User: The target is a bacterial DUF86 domain-containing protein, or one domain of it.
Target sequence: MKDDRVYGQYIAERIARIERYTAAGEHAFYEDEKTQDAVLRNLQTLAESTQRLSEEIKQQYAVIDWRSISGFRNVVVHDYLGIDPRQIWRIVADDLPILKQVIHRMRRDLGAS
Starting antibody Fv: VH: EVQLVESGGGLIQPGGSLRLSCAASGFTSHVNFESWVRQAPGKGLEWVSVIWDIGIISYADSVKGRFTISRDNSKNTLYLQMSSLRAEDTAVYYCARRDRISGIYWGQGTMVTVSS VL: DIQMTQSPFTLSASVGDRVTITCRASQSKLSFLNWYQQKPGKAPKLLIYAFSILSSGVPSRFSGSESGTDFTLTISSLQPEDFATYYCQQYYGYRMTFGQGTKVEIK

A model of the two together, with the target as the first chain:
Amino acid sequence: MKDDRVYGQYIAERIARIERYTAAGEHAFYEDEKTQDAVLRNLQTLAESTQRLSEEIKQQYAVIDWRSISGFRNVVVHDYLGIDPRQIWRIVADDLPILKQVIHRMRRDLGAS
Amino acid sequence: EVQLVESGGGLIQPGGSLRLSCAASGFTSHVNFESWVRQAPGKGLEWVSVIWDIGIISYADSVKGRFTISRDNSKNTLYLQMSSLRAEDTAVYYCARRDRISGIYWGQGTMVTVSS
Amino acid sequence: DIQMTQSPFTLSASVGDRVTITCRASQSKLSFLNWYQQKPGKAPKLLIYAFSILSSGVPSRFSGSESGTDFTLTISSLQPEDFATYYCQQYYGYRMTFGQGTKVEIK
């Protein structure tokens, strides 16, 4: 429970960073490889933090697909093959908003108690 | 285009058995859960059962021990085996599926009537 | 299971009205909350998921909010196609429950 508060805070901070980095929108994201790398790095560290959340929290929030989020950690960036920035953008656009709502609620509940 | 199609409903006497099927097609993303939800005539929605992608199964207390949810991945089909049916099981039965990305999809339902 | 008590049970309103429907959770620990619209003879349609996120294609006049154990669906300006029954649904762990429903009728 104490560890959940710490990792919840870290996850929230990484989401906020990703939102700032992607604020210029989808097309700008596709044209900016430095931003793509920064977002990917933050997704990977975010995913590692979600693995540190307790089993109790993960069971409580089973509607979050924790396995899929953990998989962000294993995304491989190949200098010669590249990574499709559309794959990264789908995570940002589709997965992060749901996780953000759940993390916000989790942090309120943990902070309030 | 994503689609869920229920089948197997009908008229059955109390104590009887039926198996409902829900065939899924057009889904490209990973499933989070699949569920059966029923609605008695003129009544609200009632959750019946769920199977989660990690294999965990839950049942509403009203059907526990009488209904069994299962999935055949090779046919992309969800099942509800109903036994020891009672008049209060009379309802439209919907299947619902939540994908990882976008939300919850529903079939159009199949009617089960339990009457002598 | 967490009980969801929905109010009002029936609501009469005119086109253009602001409509508010409330679900109260029996406990504060629910994990996820959705809102559905259902018209007679049709399957439920997802309006809002994760408390306040609009489902794809849902008009912006629909919104969801929360305060404590109260969860609210608001229709800012009711349209003719919005006369329907509305349900909240919560998840906690591996289980889920629905509210009793709110029927929105023409005044």
Where is the site?

Model: It spans the target's loop from Tyr61 to Asp65, the helical residues flanking it, and a helical stretch from Asp95 to Asp109. Antibody residues carry VH or VL and are numbered sequentially along each chain; all others are the target's. Every structure and outcome here is computed, not measured. Each candidate is compared with the template, the best design so far.

User: What does tryptophan in place of VL Phe51 do?

Model: Predicted binding is about the same. Phenylalanine rests against Arg105, and the larger ring also reaches Gln101 and Val102, but the wider coverage brings no clear gain. The template stays.

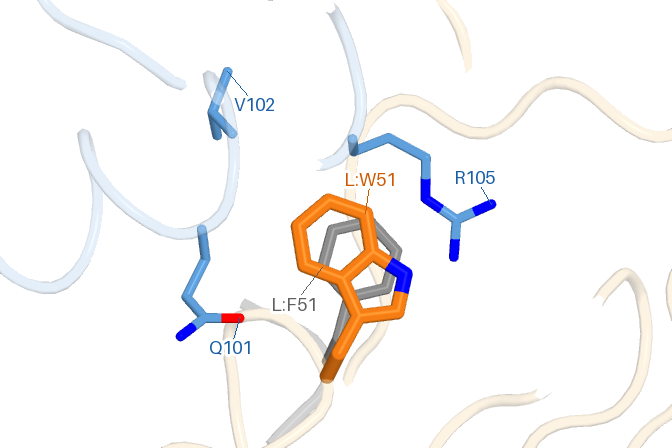
Tryptophan in place of VL Phe51, with the old side chain gray, the new one orange, and target residues Gln101, Val102 and Arg105 blue. The close-ups each come from a single predicted structure, whose polar contacts are dashed; the text counts only contacts that most of the models share.

User: And isoleucine in place of VL Lys29, with aspartate in place of VL Leu30?

Model: This candidate is predicted to bind much more weakly and is dropped. The original residues only graze Gln60 and Arg105, respectively. The mutant cannot be placed reliably, so contacts cannot explain the loss or assign it to either mutation.

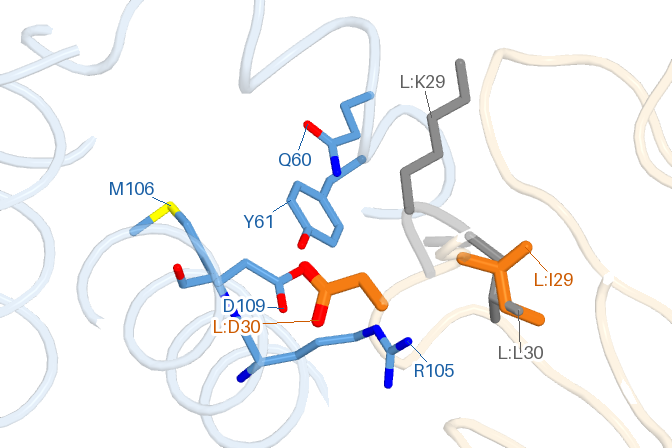
Isoleucine and aspartate in place of VL Lys29 and Leu30, overlaid near Gln60, Tyr61, Arg105 and Asp109.

User: What about leucine in place of VH Ile101?

Model: It is predicted to bind more tightly and becomes the template. Isoleucine, in CDR-H3, just brushes Asp94 and Ile98, whereas leucine settles against Ile64, Asp65 and Asp95. Branching farther from the backbone probably lets the same bulk fit better.

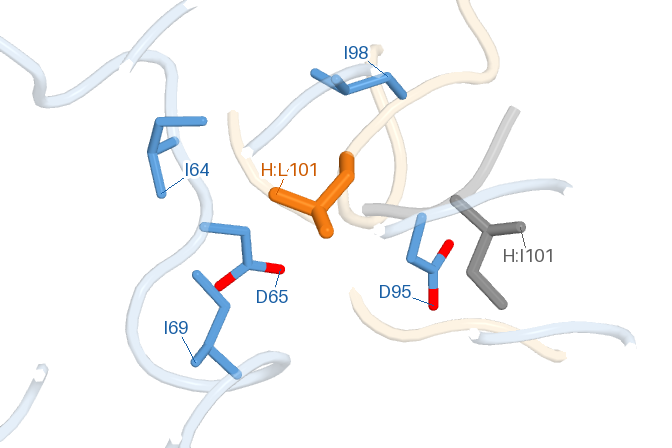
Leucine in place of VH Ile101, superimposed among Ile64, Asp65, Asp95 and Ile98.

User: Tyrosine in place of VH Arg98?

Model: Predicted affinity hardly moves, so the arginine stays. Tyrosine still lies against Val63 but loses arginine's hydrogen bond to its backbone. VH Asn32 now bonds to that backbone, which may compensate.

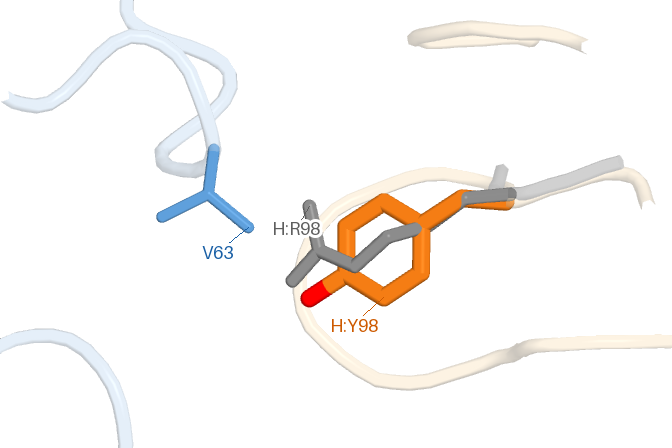
Tyrosine in place of VH Arg98, beside Val63.

User: How does aspartate in place of VL Ile53 fare?

Model: The prediction is far weaker binding, and the template stands. This CDR-L2 isoleucine covers Pro97, Ile98 and Gln101. The candidate's position is uncertain, but a charge probably suits this largely nonpolar patch poorly, since burying it means stripping away water.

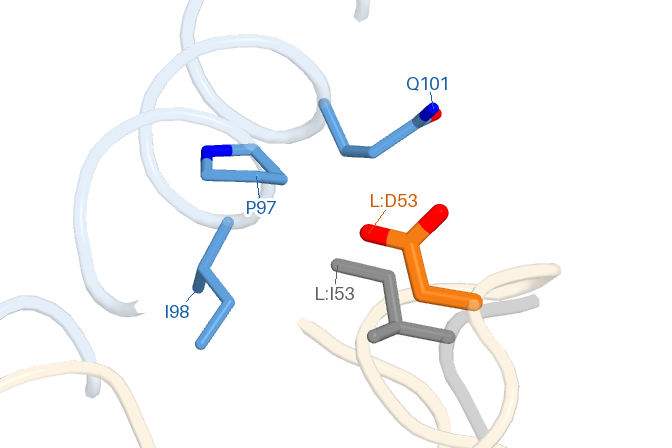
Aspartate in place of VL Ile53, near Pro97, Ile98 and Gln101.

User: Phenylalanine in place of VL Leu30?

Model: It is predicted to bind more weakly and is set aside. Leucine only skims Arg105. With phenylalanine, the backbone here hydrogen-bonds to Arg105, but VL Ser31 loses its bond to the Gln60 backbone. The ring may shift CDR-L1 unfavorably.

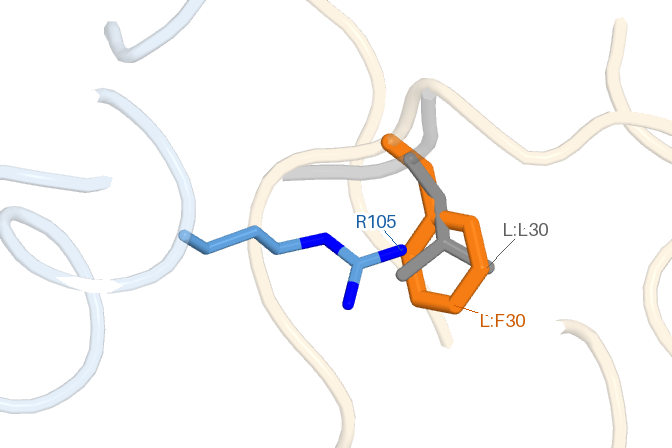
Phenylalanine in place of VL Leu30, beside Arg105.

User: What of leucine in place of VL Ser28, with glycine in place of VL Tyr92?

Model: Much weaker binding is predicted, so neither is kept. The backbone hydrogen bond from VL Ser28 to Arg105 gives way to a glancing touch, and glycine has no side chain to replace tyrosine's contact with Gln60. Either loss could matter, and glycine may also loosen CDR-L3.

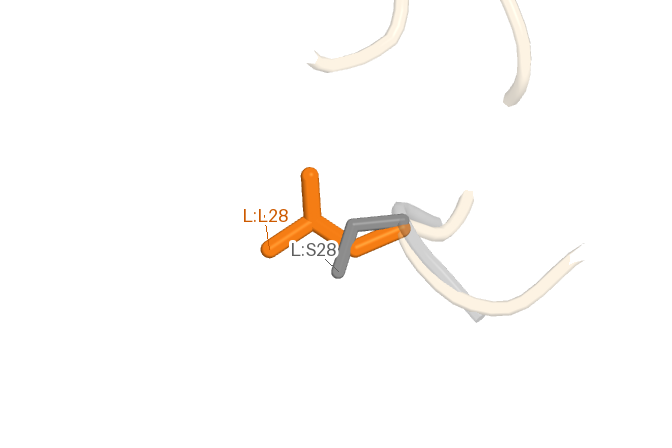
Leucine in place of VL Ser28, with no target residue close enough to be drawn.

User: Glutamate in place of VL Ala50?

Model: This one is expected to bind far more weakly, leaving the template as it is. Alanine's methyl group nestles against Ile98 and Gln101. No dependable arrangement emerges for glutamate, which is plausibly too long, too charged, or both.

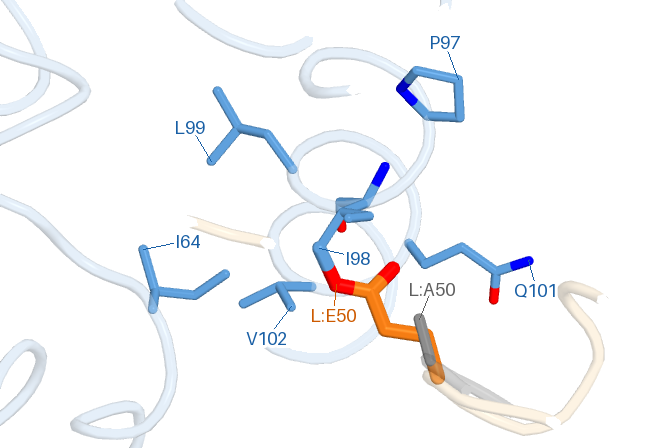
Glutamate in place of VL Ala50, near Ile98, Gln101 and Val102.

User: Suppose we put serine in place of VL Phe32 and isoleucine in place of VL Phe51?

Model: Predicted binding is essentially level, and neither carries forward. Serine keeps Val63 but gives up Ile98 and Val102, isoleucine still meets Arg105, and VH Trp52 leaves Val63. New hydrogen bonds, from VL Ser52 to Gln101 and from the VL Leu30 backbone to Arg105, may offset the lost packing.

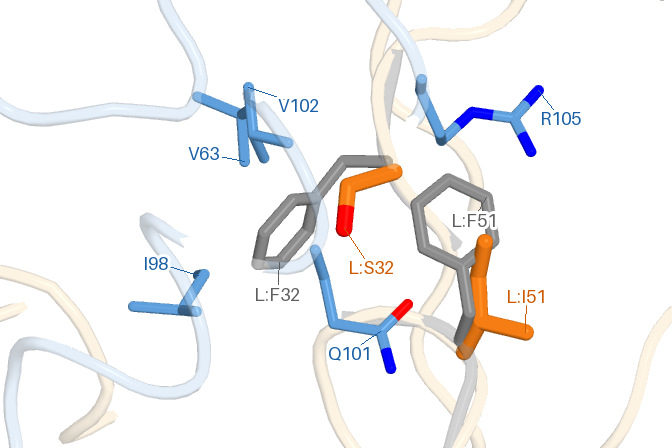
Serine and isoleucine in place of VL Phe32 and Phe51, with Val63, Ile98, Val102 and Arg105.

User: Arginine in place of VH Asp53?

Model: The charge reversal leaves predicted affinity much the same, so aspartate remains. The salt bridge to Arg67 is exchanged for one to Asp65 and a hydrogen bond to Ser68, though arginine sits near the like-charged Arg67. VH Leu101 also loses Asp65, and VL Ser28 its bond to Arg105. Gains and losses seem to cancel.

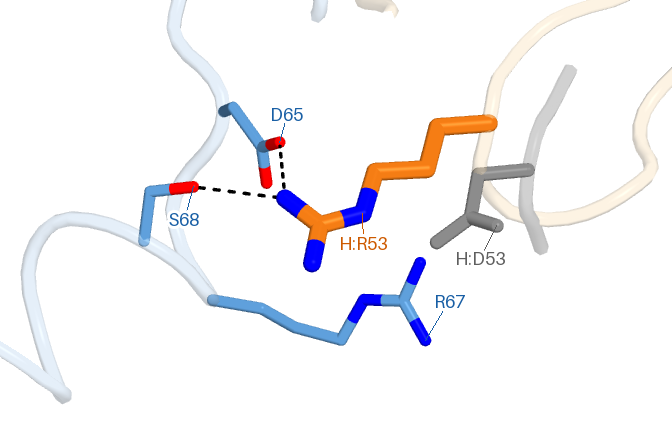
Arginine in place of VH Asp53, with Asp65, Arg67 and Ser68.

User: Aspartate in place of VH His30, plus alanine in place of VH Arg98?

Model: The pair is predicted to bind more weakly and is discarded. Histidine's contact with Arg67 and arginine's hold on Val63 both vanish, and VH Leu101 moves from Ile64, Asp65 and Asp95 to Val63. A salt bridge from VH Arg100 to Asp94 and a VL Leu30 backbone bond to Arg105 apparently fail to compensate. Neither mutation can be singled out.

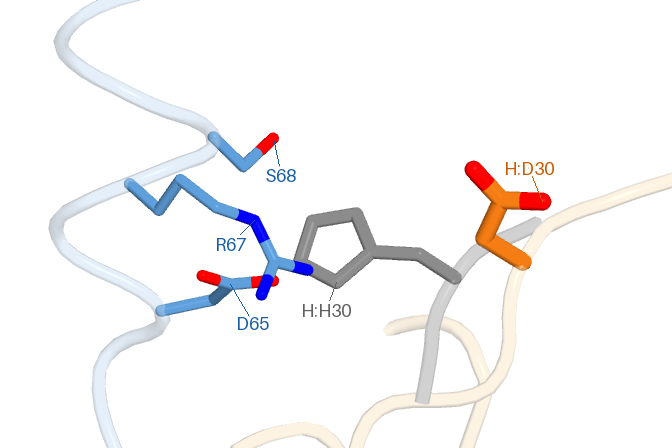
Aspartate in place of VH His30, near Asp65, Arg67 and Ser68.

User: Threonine in place of VL Ser28?

Model: No real change in binding is predicted, and serine stays. Both hydrogen-bond to Arg105 through the backbone, so the extra methyl group seems to matter little.

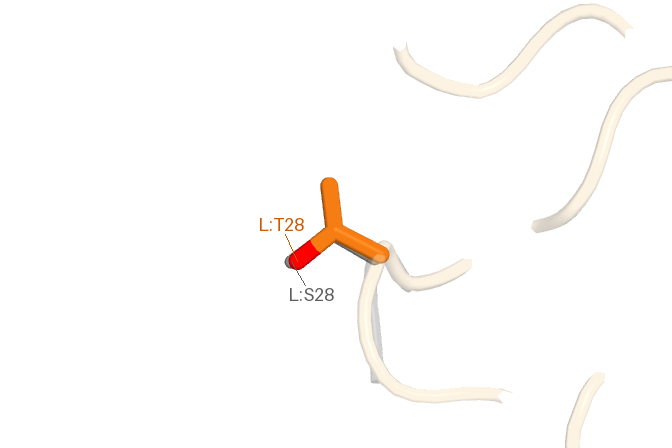
Threonine in place of VL Ser28, with no target residue near enough to show.

User: How about tryptophan in place of VL Phe51, with phenylalanine in place of VL Tyr91?

Model: Together they are predicted to bind more tightly, and both enter the template. Tryptophan again extends from Arg105 to Gln101 and Val102, while phenylalanine keeps tyrosine's contact with Val63. Shedding a hydroxyl may suit that nonpolar neighbor. However, tryptophan alone was neutral on an earlier template and phenylalanine is untested alone, so the credit belongs to the pair.

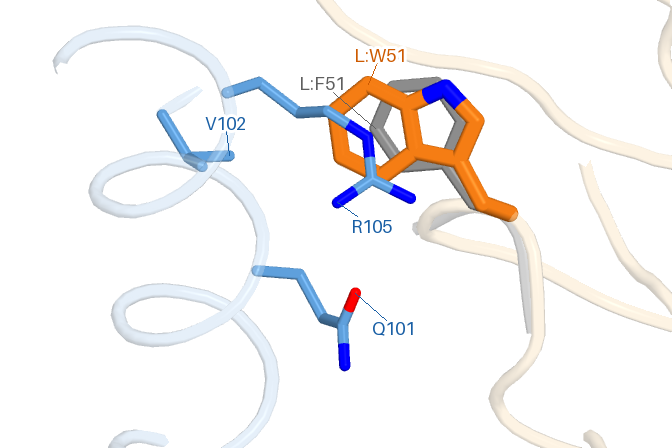
Tryptophan in place of VL Phe51, against Gln101, Val102 and Arg105.

User: Isoleucine in place of VL Leu30?

Model: Tighter binding is predicted, making this the template. Leucine has no persistent target contact by now, and isoleucine only brushes Tyr61 and Arg105, which hardly explains the gain. Its branched shape might steady CDR-L1 in a way phenylalanine does not.

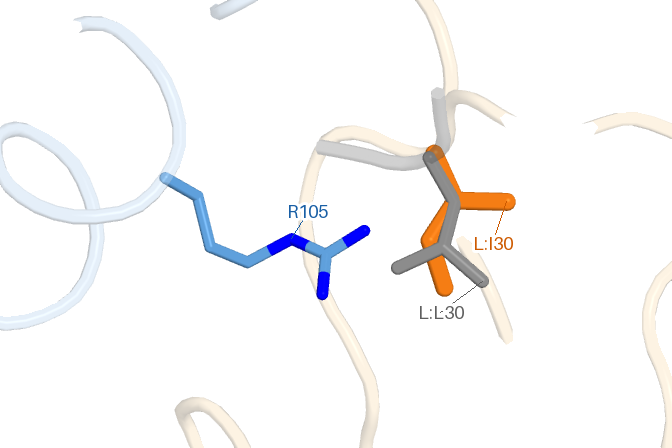
Isoleucine in place of VL Leu30, near Arg105.

User: Glycine in place of VH Arg98, with tyrosine in place of VL Phe32?

Model: Predicted affinity is roughly unchanged, so neither is adopted. Glycine loses the bond to the Val63 backbone, and VH Asn32 again takes it over. Tyrosine adds Ile64 to the ring's contacts with Val63, Ile98 and Val102, while VH His30 loses a hydrogen bond to Ser68.

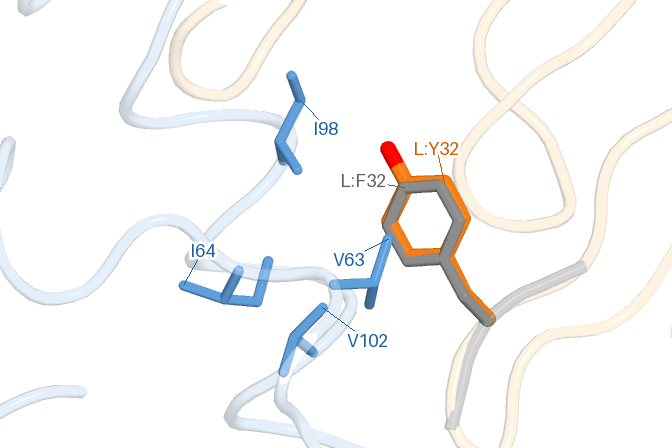
Tyrosine in place of VL Phe32, among Val63, Ile64, Ile98 and Val102.

User: And tyrosine in place of VL Phe32 by itself?

Model: It is predicted to bind about as tightly as the template, which stays. Both rings cover Val63, Ile98 and Val102, so the hydroxyl appears tolerated but unrewarded.

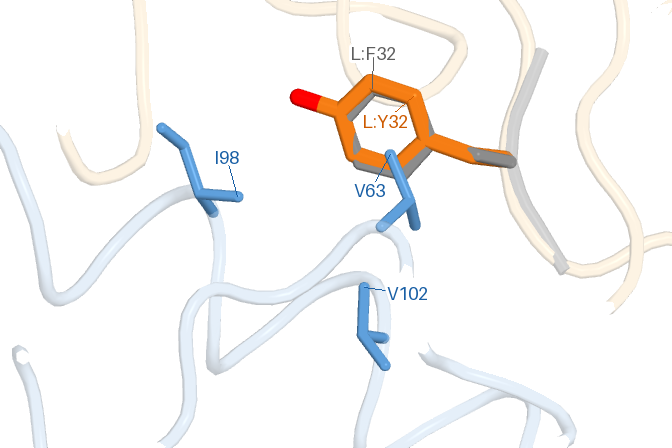
Tyrosine in place of VL Phe32, with Val63, Ile98 and Val102.

User: Which design comes out best?

Model: The one carrying VH Leu101 with VL Ile30, Trp51 and Phe91. It is predicted to bind much more tightly than the start, with a confidently modelled interface.
Final sequences: VH: EVQLVESGGGLIQPGGSLRLSCAASGFTSHVNFESWVRQAPGKGLEWVSVIWDIGIISYADSVKGRFTISRDNSKNTLYLQMSSLRAEDTAVYYCARRDRLSGIYWGQGTMVTVSS VL: DIQMTQSPFTLSASVGDRVTITCRASQSKISFLNWYQQKPGKAPKLLIYAWSILSSGVPSRFSGSESGTDFTLTISSLQPEDFATYYCQQFYGYRMTFGQGTKVEIK

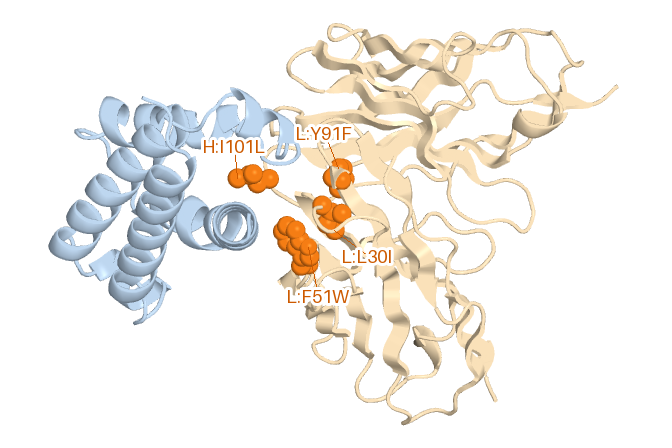
The final complex, with the target pale blue, the antibody pale orange, and side chains that differ from the start as orange spheres.

User: So what does this target want from a binder?

Model: The predictions favor well-fitted nonpolar side chains on two surfaces. Around the target loop, VH Leu101 lies against Ile64, while VH Trp52 and VL Phe91 meet Val63. Along the helix from Pro97 to Arg105, they favor a small VL Ala50, a hydrophobic VL Ile53, and VL Trp51 when paired with VL Phe91. Nearby, VL position 30 does best with isoleucine.

Polar contacts surround these surfaces. VL Glu66 pairs with Arg105 and Arg108, VH Arg100 with Asp95, and VL Ser31 and Gly93 bond to the Gln60 backbone, though none is tested directly. VH Asp53, VH Arg98 and VL Phe32 tolerate some replacements.

The predictions argue against acidic residues at VL positions 50 and 53 and phenylalanine at VL position 30. They also disfavor the paired mutations tried at VL 29 and 30, VL 28 and 92, and VH 30 and 98, without showing which member of each pair is responsible.